# Substitutions in a minibinder against a response regulator receiver domain

The target was a response regulator receiver domain-containing protein from Pseudooceanicola nitratireducens. The site combined a loop around target Val56 and Gly61, a helical stretch from Ala62 to Leu71, and a partly hydrophobic region from Leu87 to Arg98.

Target sequence: MGVARIFIADDDEDYLAAFRIGMESIGHKVFSVNSGAQVMDALRDGHYDIVFLDVVMPGGGAISLVHKIRLEYPDVLIVIMTGHSELYNTPVFTEGFRLATARIKKSASLDEIKAMLSSLLMPK

Starting binder, 87 residues: SDEELKDIVFDLREMLKEYKELYAKGDKKAVKRYYKLLKELKKFYEKLKKKYKNNKSLSRFLAKEIKDLEKNIKEYEKKYGKDDDDQ

A model of the two together, with the target as the first chain:
Amino acid sequence: MGVARIFIADDDEDYLAAFRIGMESIGHKVFSVNSGAQVMDALRDGHYDIVFLDVVMPGGGAISLVHKIRLEYPDVLIVIMTGHSELYNTPVFTEGFRLATARIKKSASLDEIKAMLSSLLMPK
Amino acid sequence: SDEELKDIVFDLREMLKEYKELYAKGDKKAVKRYYKLLKELKKFYEKLKKKYKNNKSLSRFLAKEIKDLEKNIKEYEKKYGKDDDDQ
């Protein structure tokens, strides 16, 4: 089992804490920011295997960040964390999420996130 | 919440700015995507405005966003609709 370097951006500090505990319990390293404004600088300062982005954040959320990240990091794994599924199935959000790798609900269990990580991080 | 929706609208404006920049550079695919996105955003905001009609602060906020989109739609149609067909 390899240790992944996981980056997460979310303005919900309680969610960040729970996410970190869960990911560290299965052997991964977690790095976080709590605003969209911090994301691009943080990504340039480090190297990460997978990026989790909340849709709603002050300073920019997943919609604009996915495009910015993909421009600089063509192959990085980008996971969108969603809260309200009905809004996110409209054409506007389909366009906003077009360049992301996957989506997951913020209500997802640790087991669901673990399964997603296993799938996305497998060598080809 | 009002704040969450305003954050979403801000994010959508940032995405629209990226397409507008590509449109200004003459990228032909971006020109069509920009126009389509303008129209889809207007539809989306009109739907939200109806859904939240009893929230005067949010309705006023969305009305301003719709007006900005209508301005950009008119600019596009003046430049490409008239010049493509009649000239």

The binder met this site with its first two helices. All structures and binding effects described here were computed predictions, with nothing measured. Each variant was made from the best design so far, called the working design, and compared with it. Residues belong to the binder unless labelled as the target's.

## Phenylalanine in place of Glu18

Predicted affinity increased, and the substitution was kept. Glu18, on helix 1, had only grazed target Ser64, His67 and Lys68, whereas phenylalanine packed against the histidine. An aromatic ring probably covered that side chain better than a flexible carboxylate, outweighing the loss of packing between Tyr19 and target Glu95.

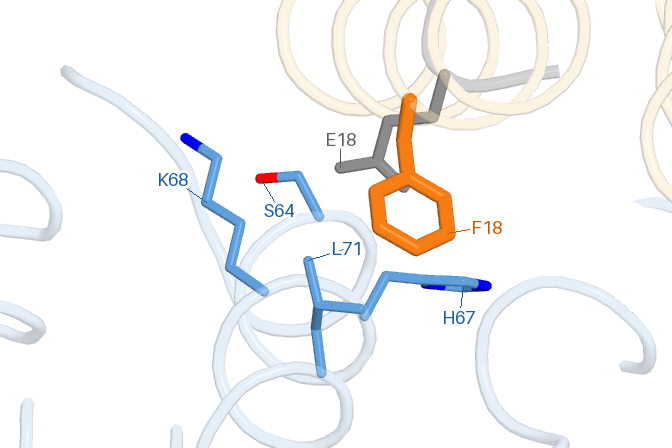
Phenylalanine in place of Glu18 near target Ser64, His67, Lys68 and Leu71, with the old side chain gray, the new one orange and target residues blue. Here and below, any dashes link polar atoms that lie close in one sampled model; the discussion ignores those that don't recur across predictions.

## Leucine in place of Glu40

The modelled interface improved, and this became the working design. On helix 2, Glu40 had made only marginal contact with target Pro91 and Val92. Leucine rested against target Glu95, so removing a negative charge near that acid may have helped. Met15 gained packing with target Ser64 and Phe18 with target Lys68, although Tyr19 lost its hydrogen bond to target Glu95.

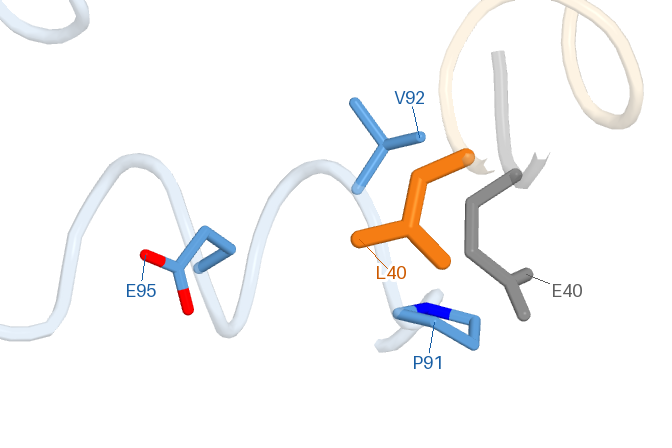
Leucine in place of Glu40, with target Pro91, Val92 and Glu95.

## Phenylalanine in place of Asp7, tryptophan in place of Asp11, tyrosine in place of Glu14 and tryptophan in place of Leu40

Computed binding went down sharply, and the variant was dropped. It could not be placed reliably on the target. Asp11 had hydrogen-bonded to the backbone of target Gly61, Ile63 and Ser64, and Glu14 had formed a salt bridge with target Lys68. Bulky rings probably disrupted these polar pairings, though no single substitution could be blamed.

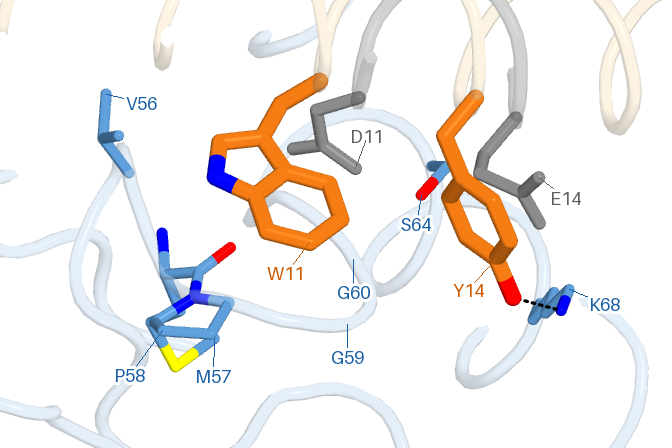
Tryptophan in place of Asp11 and tyrosine in place of Glu14, with target Val56 to Gly60, Ser64 and Lys68.

## Tyrosine in place of Arg33, phenylalanine in place of Leu37, valine in place of Phe44 and alanine in place of Leu48

These helix 2 substitutions were predicted to destabilize the complex severely and were discarded. Tyr33 gave up the salt bridge to target Glu95. Phe44 had covered target Leu87, Val92 and Phe93, but valine reached only Val92, and Ala48 lost a faint contact with target Leu87. Phe37 added packing against target His67, Val92 and Gly96, apparently too little to compensate.

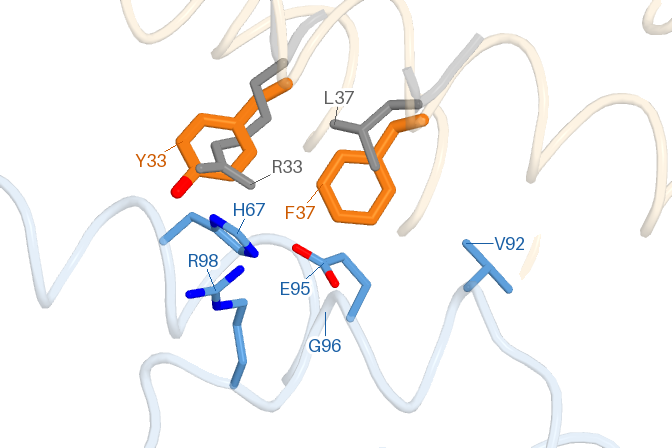
Tyrosine in place of Arg33 and phenylalanine in place of Leu37, with target His67, Val92, Glu95, Gly96 and Arg98.

## Asparagine in place of Met15, glutamine in place of Phe18, asparagine in place of Tyr19 and histidine in place of Leu37

The modelled interface deteriorated greatly, leaving no trustworthy binding pose, and the working design stood. Met15, Phe18 and Tyr19 had all packed around target His67, and Leu37 against target Glu95. Making them all more polar probably removed much of the surface that held the partners together.

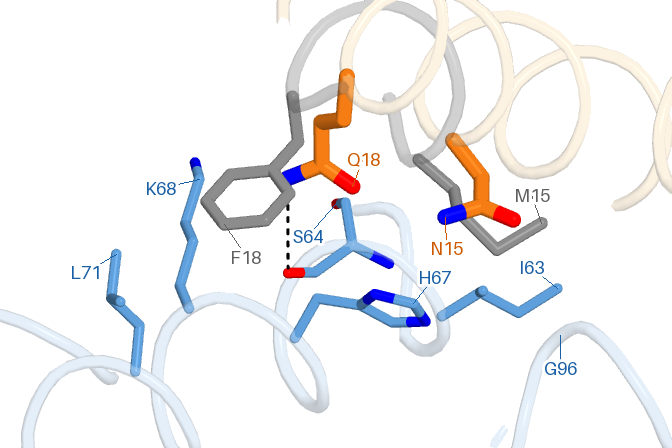
Asparagine in place of Met15 and glutamine in place of Phe18, with target Ile63, Ser64, His67, Lys68, Leu71 and Gly96.

## Glutamate in place of Tyr23 and proline in place of Lys28

Predicted affinity was essentially unchanged, and neither substitution was retained. These positions, on helices 1 and 2, made no lasting target contact before or after. Arg33 stopped packing against target Arg98, at no evident cost.

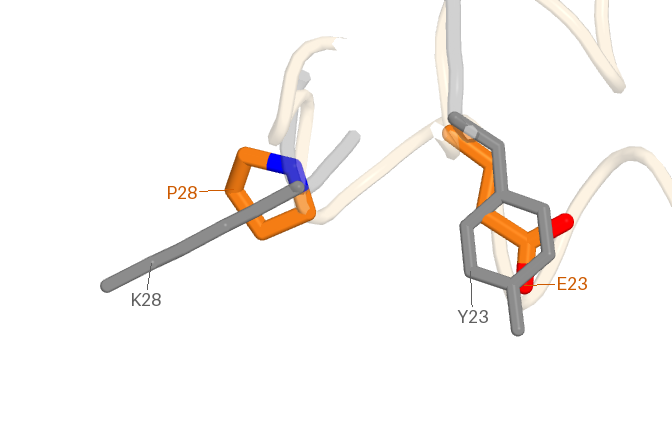
Glutamate in place of Tyr23 and proline in place of Lys28, with no target residue near enough to draw.

## Valine in place of Leu12

This substitution was expected to hurt binding, so leucine stayed. Leu12, on helix 1, had packed against target Ile63, which the shorter valine scarcely reached. Packing also disappeared between Asp7 and target Pro58, and between Phe18 and target Lys68. The position seemed to need reach as well as hydrophobicity.

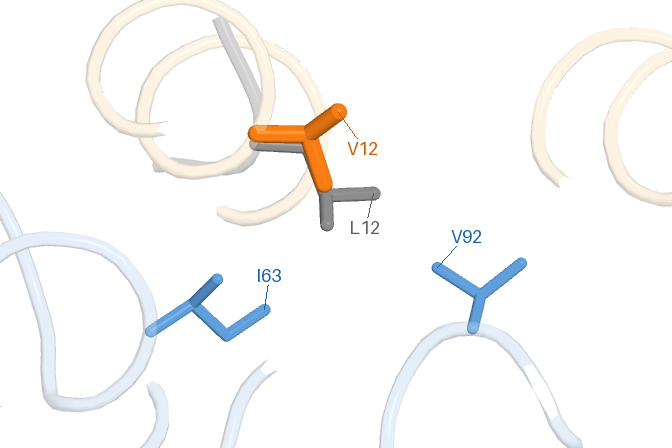
Valine in place of Leu12, with target Ile63 and Val92.

## Aspartate in place of Phe10, phenylalanine in place of Tyr19, glutamate in place of Lys29 and asparagine in place of Gln87

Computed binding went down, and the set was not adopted. Phe19 still packed against target His67 but lacked the hydroxyl that had hydrogen-bonded to it. Asp10 abandoned the contact with target Gly59 and Gly60, Glu29 brushed target Arg98, and the terminal Asn87 remained clear of the target. The missing hydrogen bond was a plausible cause, but was not tested alone.

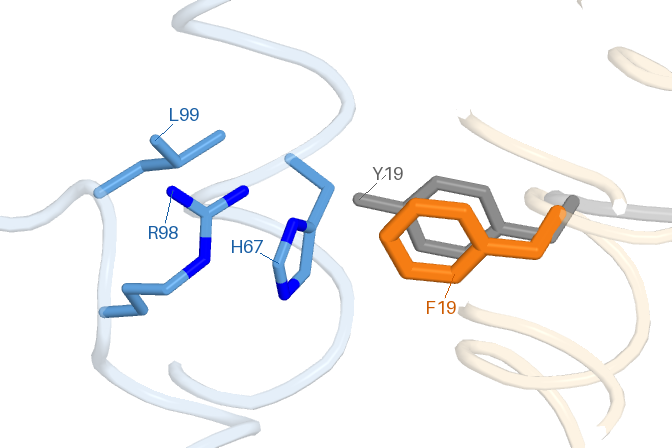
Phenylalanine in place of Tyr19, with target His67, Arg98 and Leu99.

## Asparagine in place of Asp11

Predicted affinity decreased steeply, and aspartate was retained. Asp11 had hydrogen-bonded to the backbone of target Gly61, Ile63 and Ser64, and to the serine side chain. Asparagine kept only the bond to Gly61, and Glu4, Asp7 and Phe10 lost packing against the nearby target loop. Backbone NH groups at the start of a helix suit a carboxylate, which probably explains why an amide of similar size served so poorly.

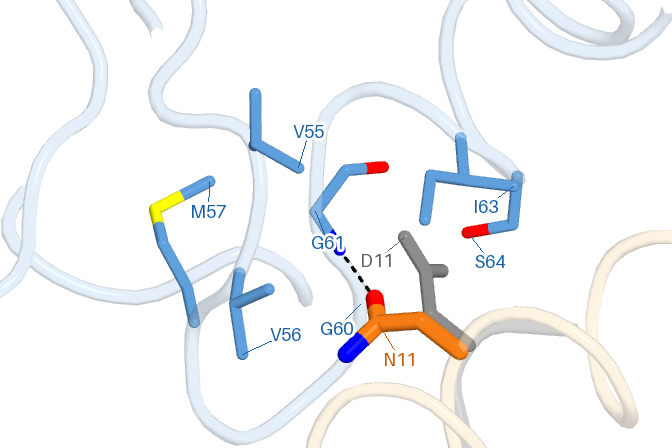
Asparagine in place of Asp11, with target Val55, Val56, Met57, Gly60, Gly61, Ile63 and Ser64.

## Glutamine in place of Tyr19 and glutamine in place of Arg33

The pair was predicted to destabilize the complex greatly and was set aside. Tyr19 had packed against and hydrogen-bonded to target His67, while Arg33 had paired with target Glu95. No dependable pose emerged, suggesting that neutral amides could not replace the ring and the charge together.

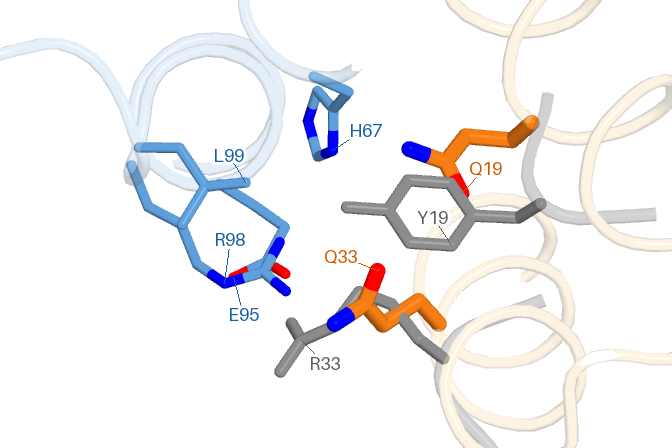
Glutamine in place of Arg33 and of Tyr19, with target His67, Glu95, Arg98 and Leu99.

## Alanine in place of Leu69

Computed binding held about level, and the working design stayed as it was. Neither side chain at this helix 3 position engaged the target. New packing between Leu40 and target Pro91 brought no clear benefit.

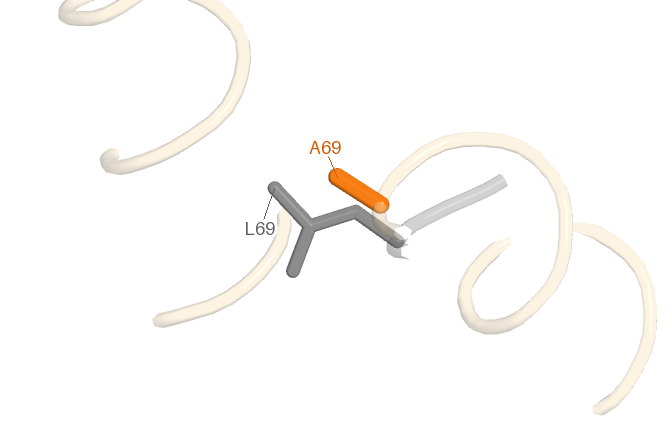
Alanine in place of Leu69, with no target residue close enough to show.

## Methionine in place of Ile8 and tyrosine in place of Phe44

A large drop in predicted affinity ruled this variant out. Met8 traded contact with target Val56 for target Leu87, which Tyr44 no longer packed against. The salt bridge from Glu14 to target Lys68 also broke. A hydroxyl may have fitted poorly in this hydrophobic patch, but the reshaping at position 8 could equally have been responsible.

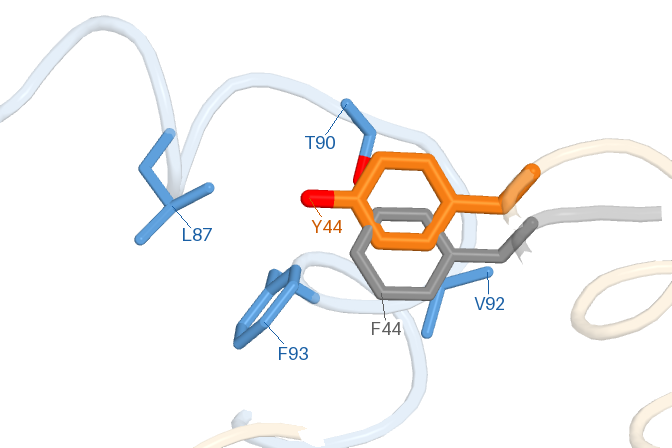
Tyrosine in place of Phe44, with target Leu87, Thr90, Val92 and Phe93.

## Alanine in place of Asp11, isoleucine in place of Tyr19, glutamate in place of Leu40 and tyrosine in place of Phe44

Computed binding went far down, with no credible pose, and nothing was carried forward. Alanine and isoleucine could not supply the side-chain hydrogen bonds of Asp11 and Tyr19, while Glu40 reversed an earlier gain. Given the asparagine result, losing Asp11 might have been damaging enough alone.

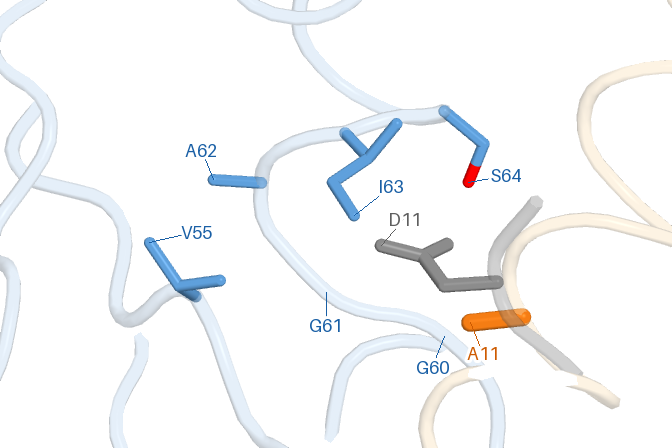
Alanine in place of Asp11, laid onto the earlier design's pose, with target Val55 and Gly60 to Ser64.

## Tyrosine in place of Lys6, glycine in place of Ala30, methionine in place of Leu41 and methionine in place of Lys47

Together these were expected to help binding, and all entered the working design. Positions 6 and 30 remained out of contact, and Met41 only skimmed target Val92, as leucine had. Met47, on helix 2, newly brushed target Leu87 and Thr90. These small contact changes did not clearly explain the gain.

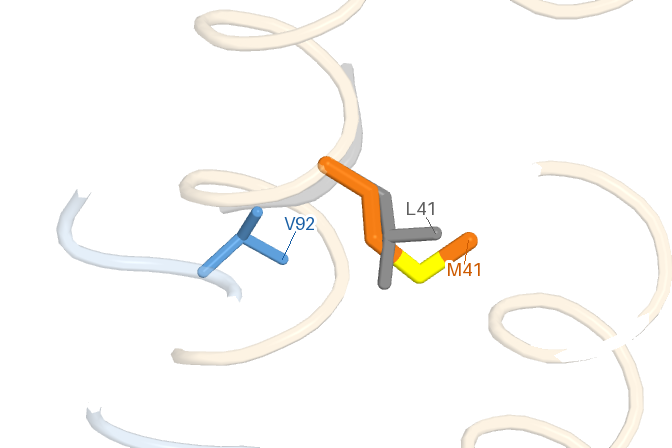
Methionine in place of Leu41, with target Val92.

## Lysine in place of Glu14, serine in place of Met15, glutamine in place of Leu40 and lysine in place of Leu48

The modelled interface deteriorated badly, and the variant was abandoned. Lys14 hydrogen-bonded to the backbone of target Gly59, but replaced the salt bridge to target Lys68 with a likely repulsion. Ser15 kept contact with target Ser64 while losing Ile63, His67 and Gly96. Gln40 and Lys48 preserved their predecessors' contacts, though they brought polar groups beside hydrophobic target residues.

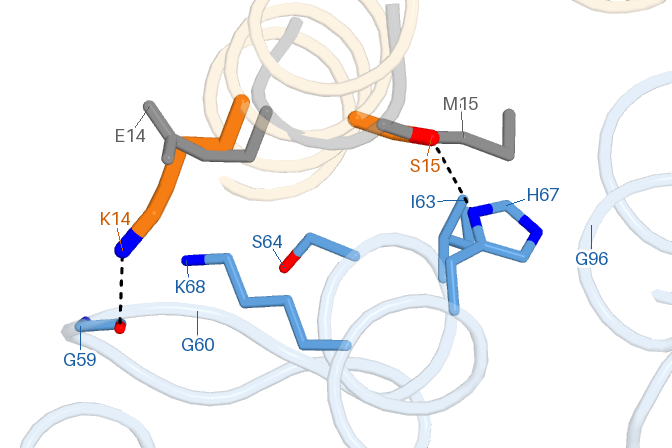
Serine in place of Met15 and lysine in place of Glu14, with target Gly59, Gly60, Ile63, Ser64, His67, Lys68 and Gly96.

## Lysine in place of Met41 and lysine in place of Met47

Predicted affinity decreased heavily, so both methionines stayed. Contacts changed little: Lys41 still grazed target Val92, and Lys47 grazed target Thr90 but no longer target Leu87. Because earlier working designs had carried Lys47, the new charge at position 41, beside a hydrophobic patch, seemed the likelier problem.

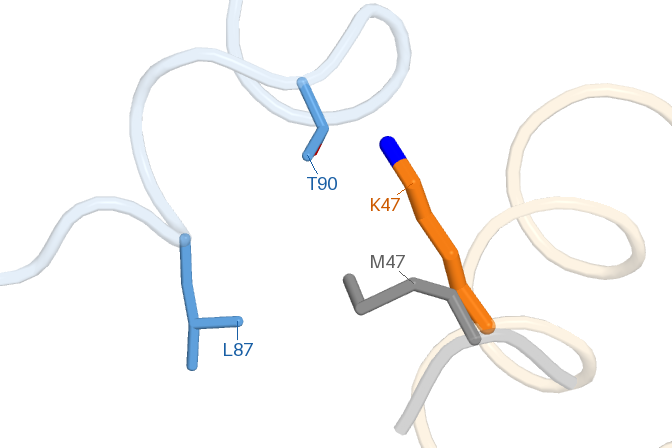
Lysine in place of Met47, with target Leu87 and Thr90.

## Isoleucine in place of Leu5, alanine in place of Met15, alanine in place of Glu21 and alanine in place of Leu69

This combination was predicted to stabilize the complex and was adopted. Ala15 kept packing against target Ile63 and Ser64 while giving up His67 and Gly96. The other three new residues had no stable target contact. Asp11 gained a hydrogen bond to the backbone of target Ala62, and Leu12 and Met47 packed against target Val92 and Thr90 respectively. A small nonpolar residue at position 15 may have let the helix seat better, though its effect was not isolated.

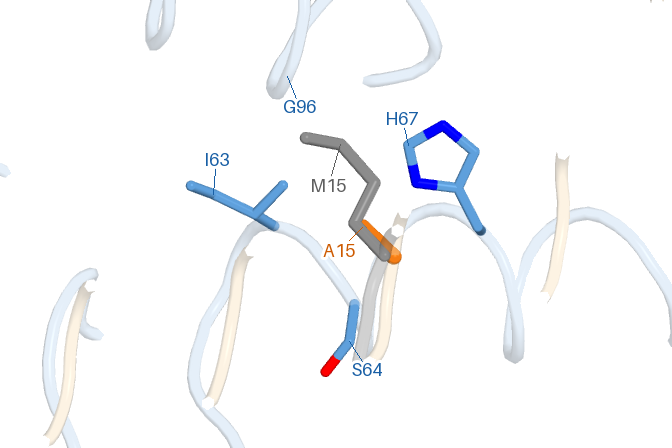
Alanine in place of Met15, with target Ile63, Ser64, His67 and Gly96.

## Aspartate in place of Phe10 and proline in place of Lys28

Computed binding went up, and both were kept. Neither new residue contacted the target steadily, and the packing of Phe10 against target Gly59 and Gly60 disappeared. Elsewhere, Ile8 gained contact with target Tyr88 and Phe18 with target Lys68, while Tyr19 hydrogen-bonded to the backbone of target Glu95. Both substitutions had appeared earlier in variants that brought no gain, so the benefit probably depended on context.

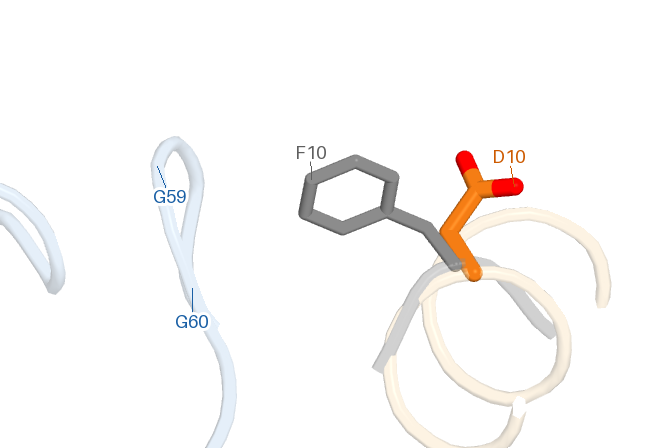
Aspartate in place of Phe10, with target Gly59 and Gly60.

## The resulting design

That last variant was the best overall, with a confidently modelled interface and predicted affinity far above that of the starting binder.

Final sequence: SDEEIYDIVDDLREALKFYKALYAKGDPKGVKRYYKLLKLMKKFYEMLKKKYKNNKSLSRFLAKEIKDAEKNIKEYEKKYGKDDDDQ

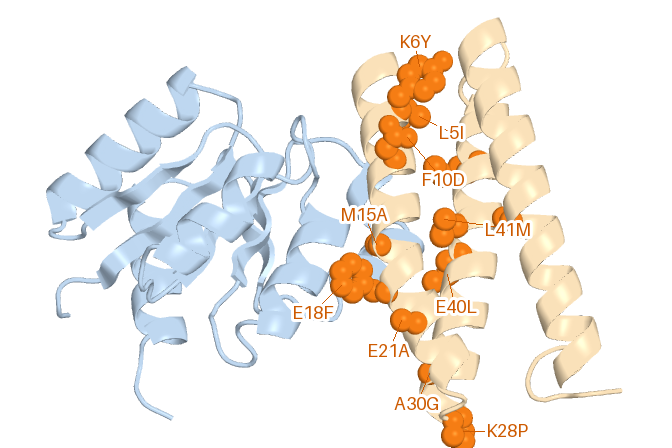
The whole final complex, with the target pale blue, the binder pale orange and side chains that differ from the start as orange spheres.

## What the predictions favored at this site

The clearest preference was for aspartate at position 11, hydrogen-bonded to the target backbone from Gly61 to Ser64. Around it, the predictions favored hydrophobic packing: Ile8 against target Val56, Tyr88 and Phe93, and Leu12 against target Ile63 and Val92. Alanine sufficed at position 15. Target His67 suited the aromatic pair Phe18 and Tyr19, with the tyrosine also offering a hydrogen bond.

On helix 2, the favored arrangement placed nonpolar Leu40, Phe44 and Met47 over the target stretch from Thr90 to Phe93, with Met41 alongside. Arg33 and Lys36 supplied positive partners for target Glu95.

The predictions argued most directly against an amide at position 11, a shorter side chain at 12 and glutamate at 18 or 40. Combined substitutions also cautioned against a positive charge at 14 or 41, polar residues at 15, removing the ring or hydroxyl of Tyr19, losing the charge of Arg33, and shrinking Phe44 or adding a hydroxyl to it.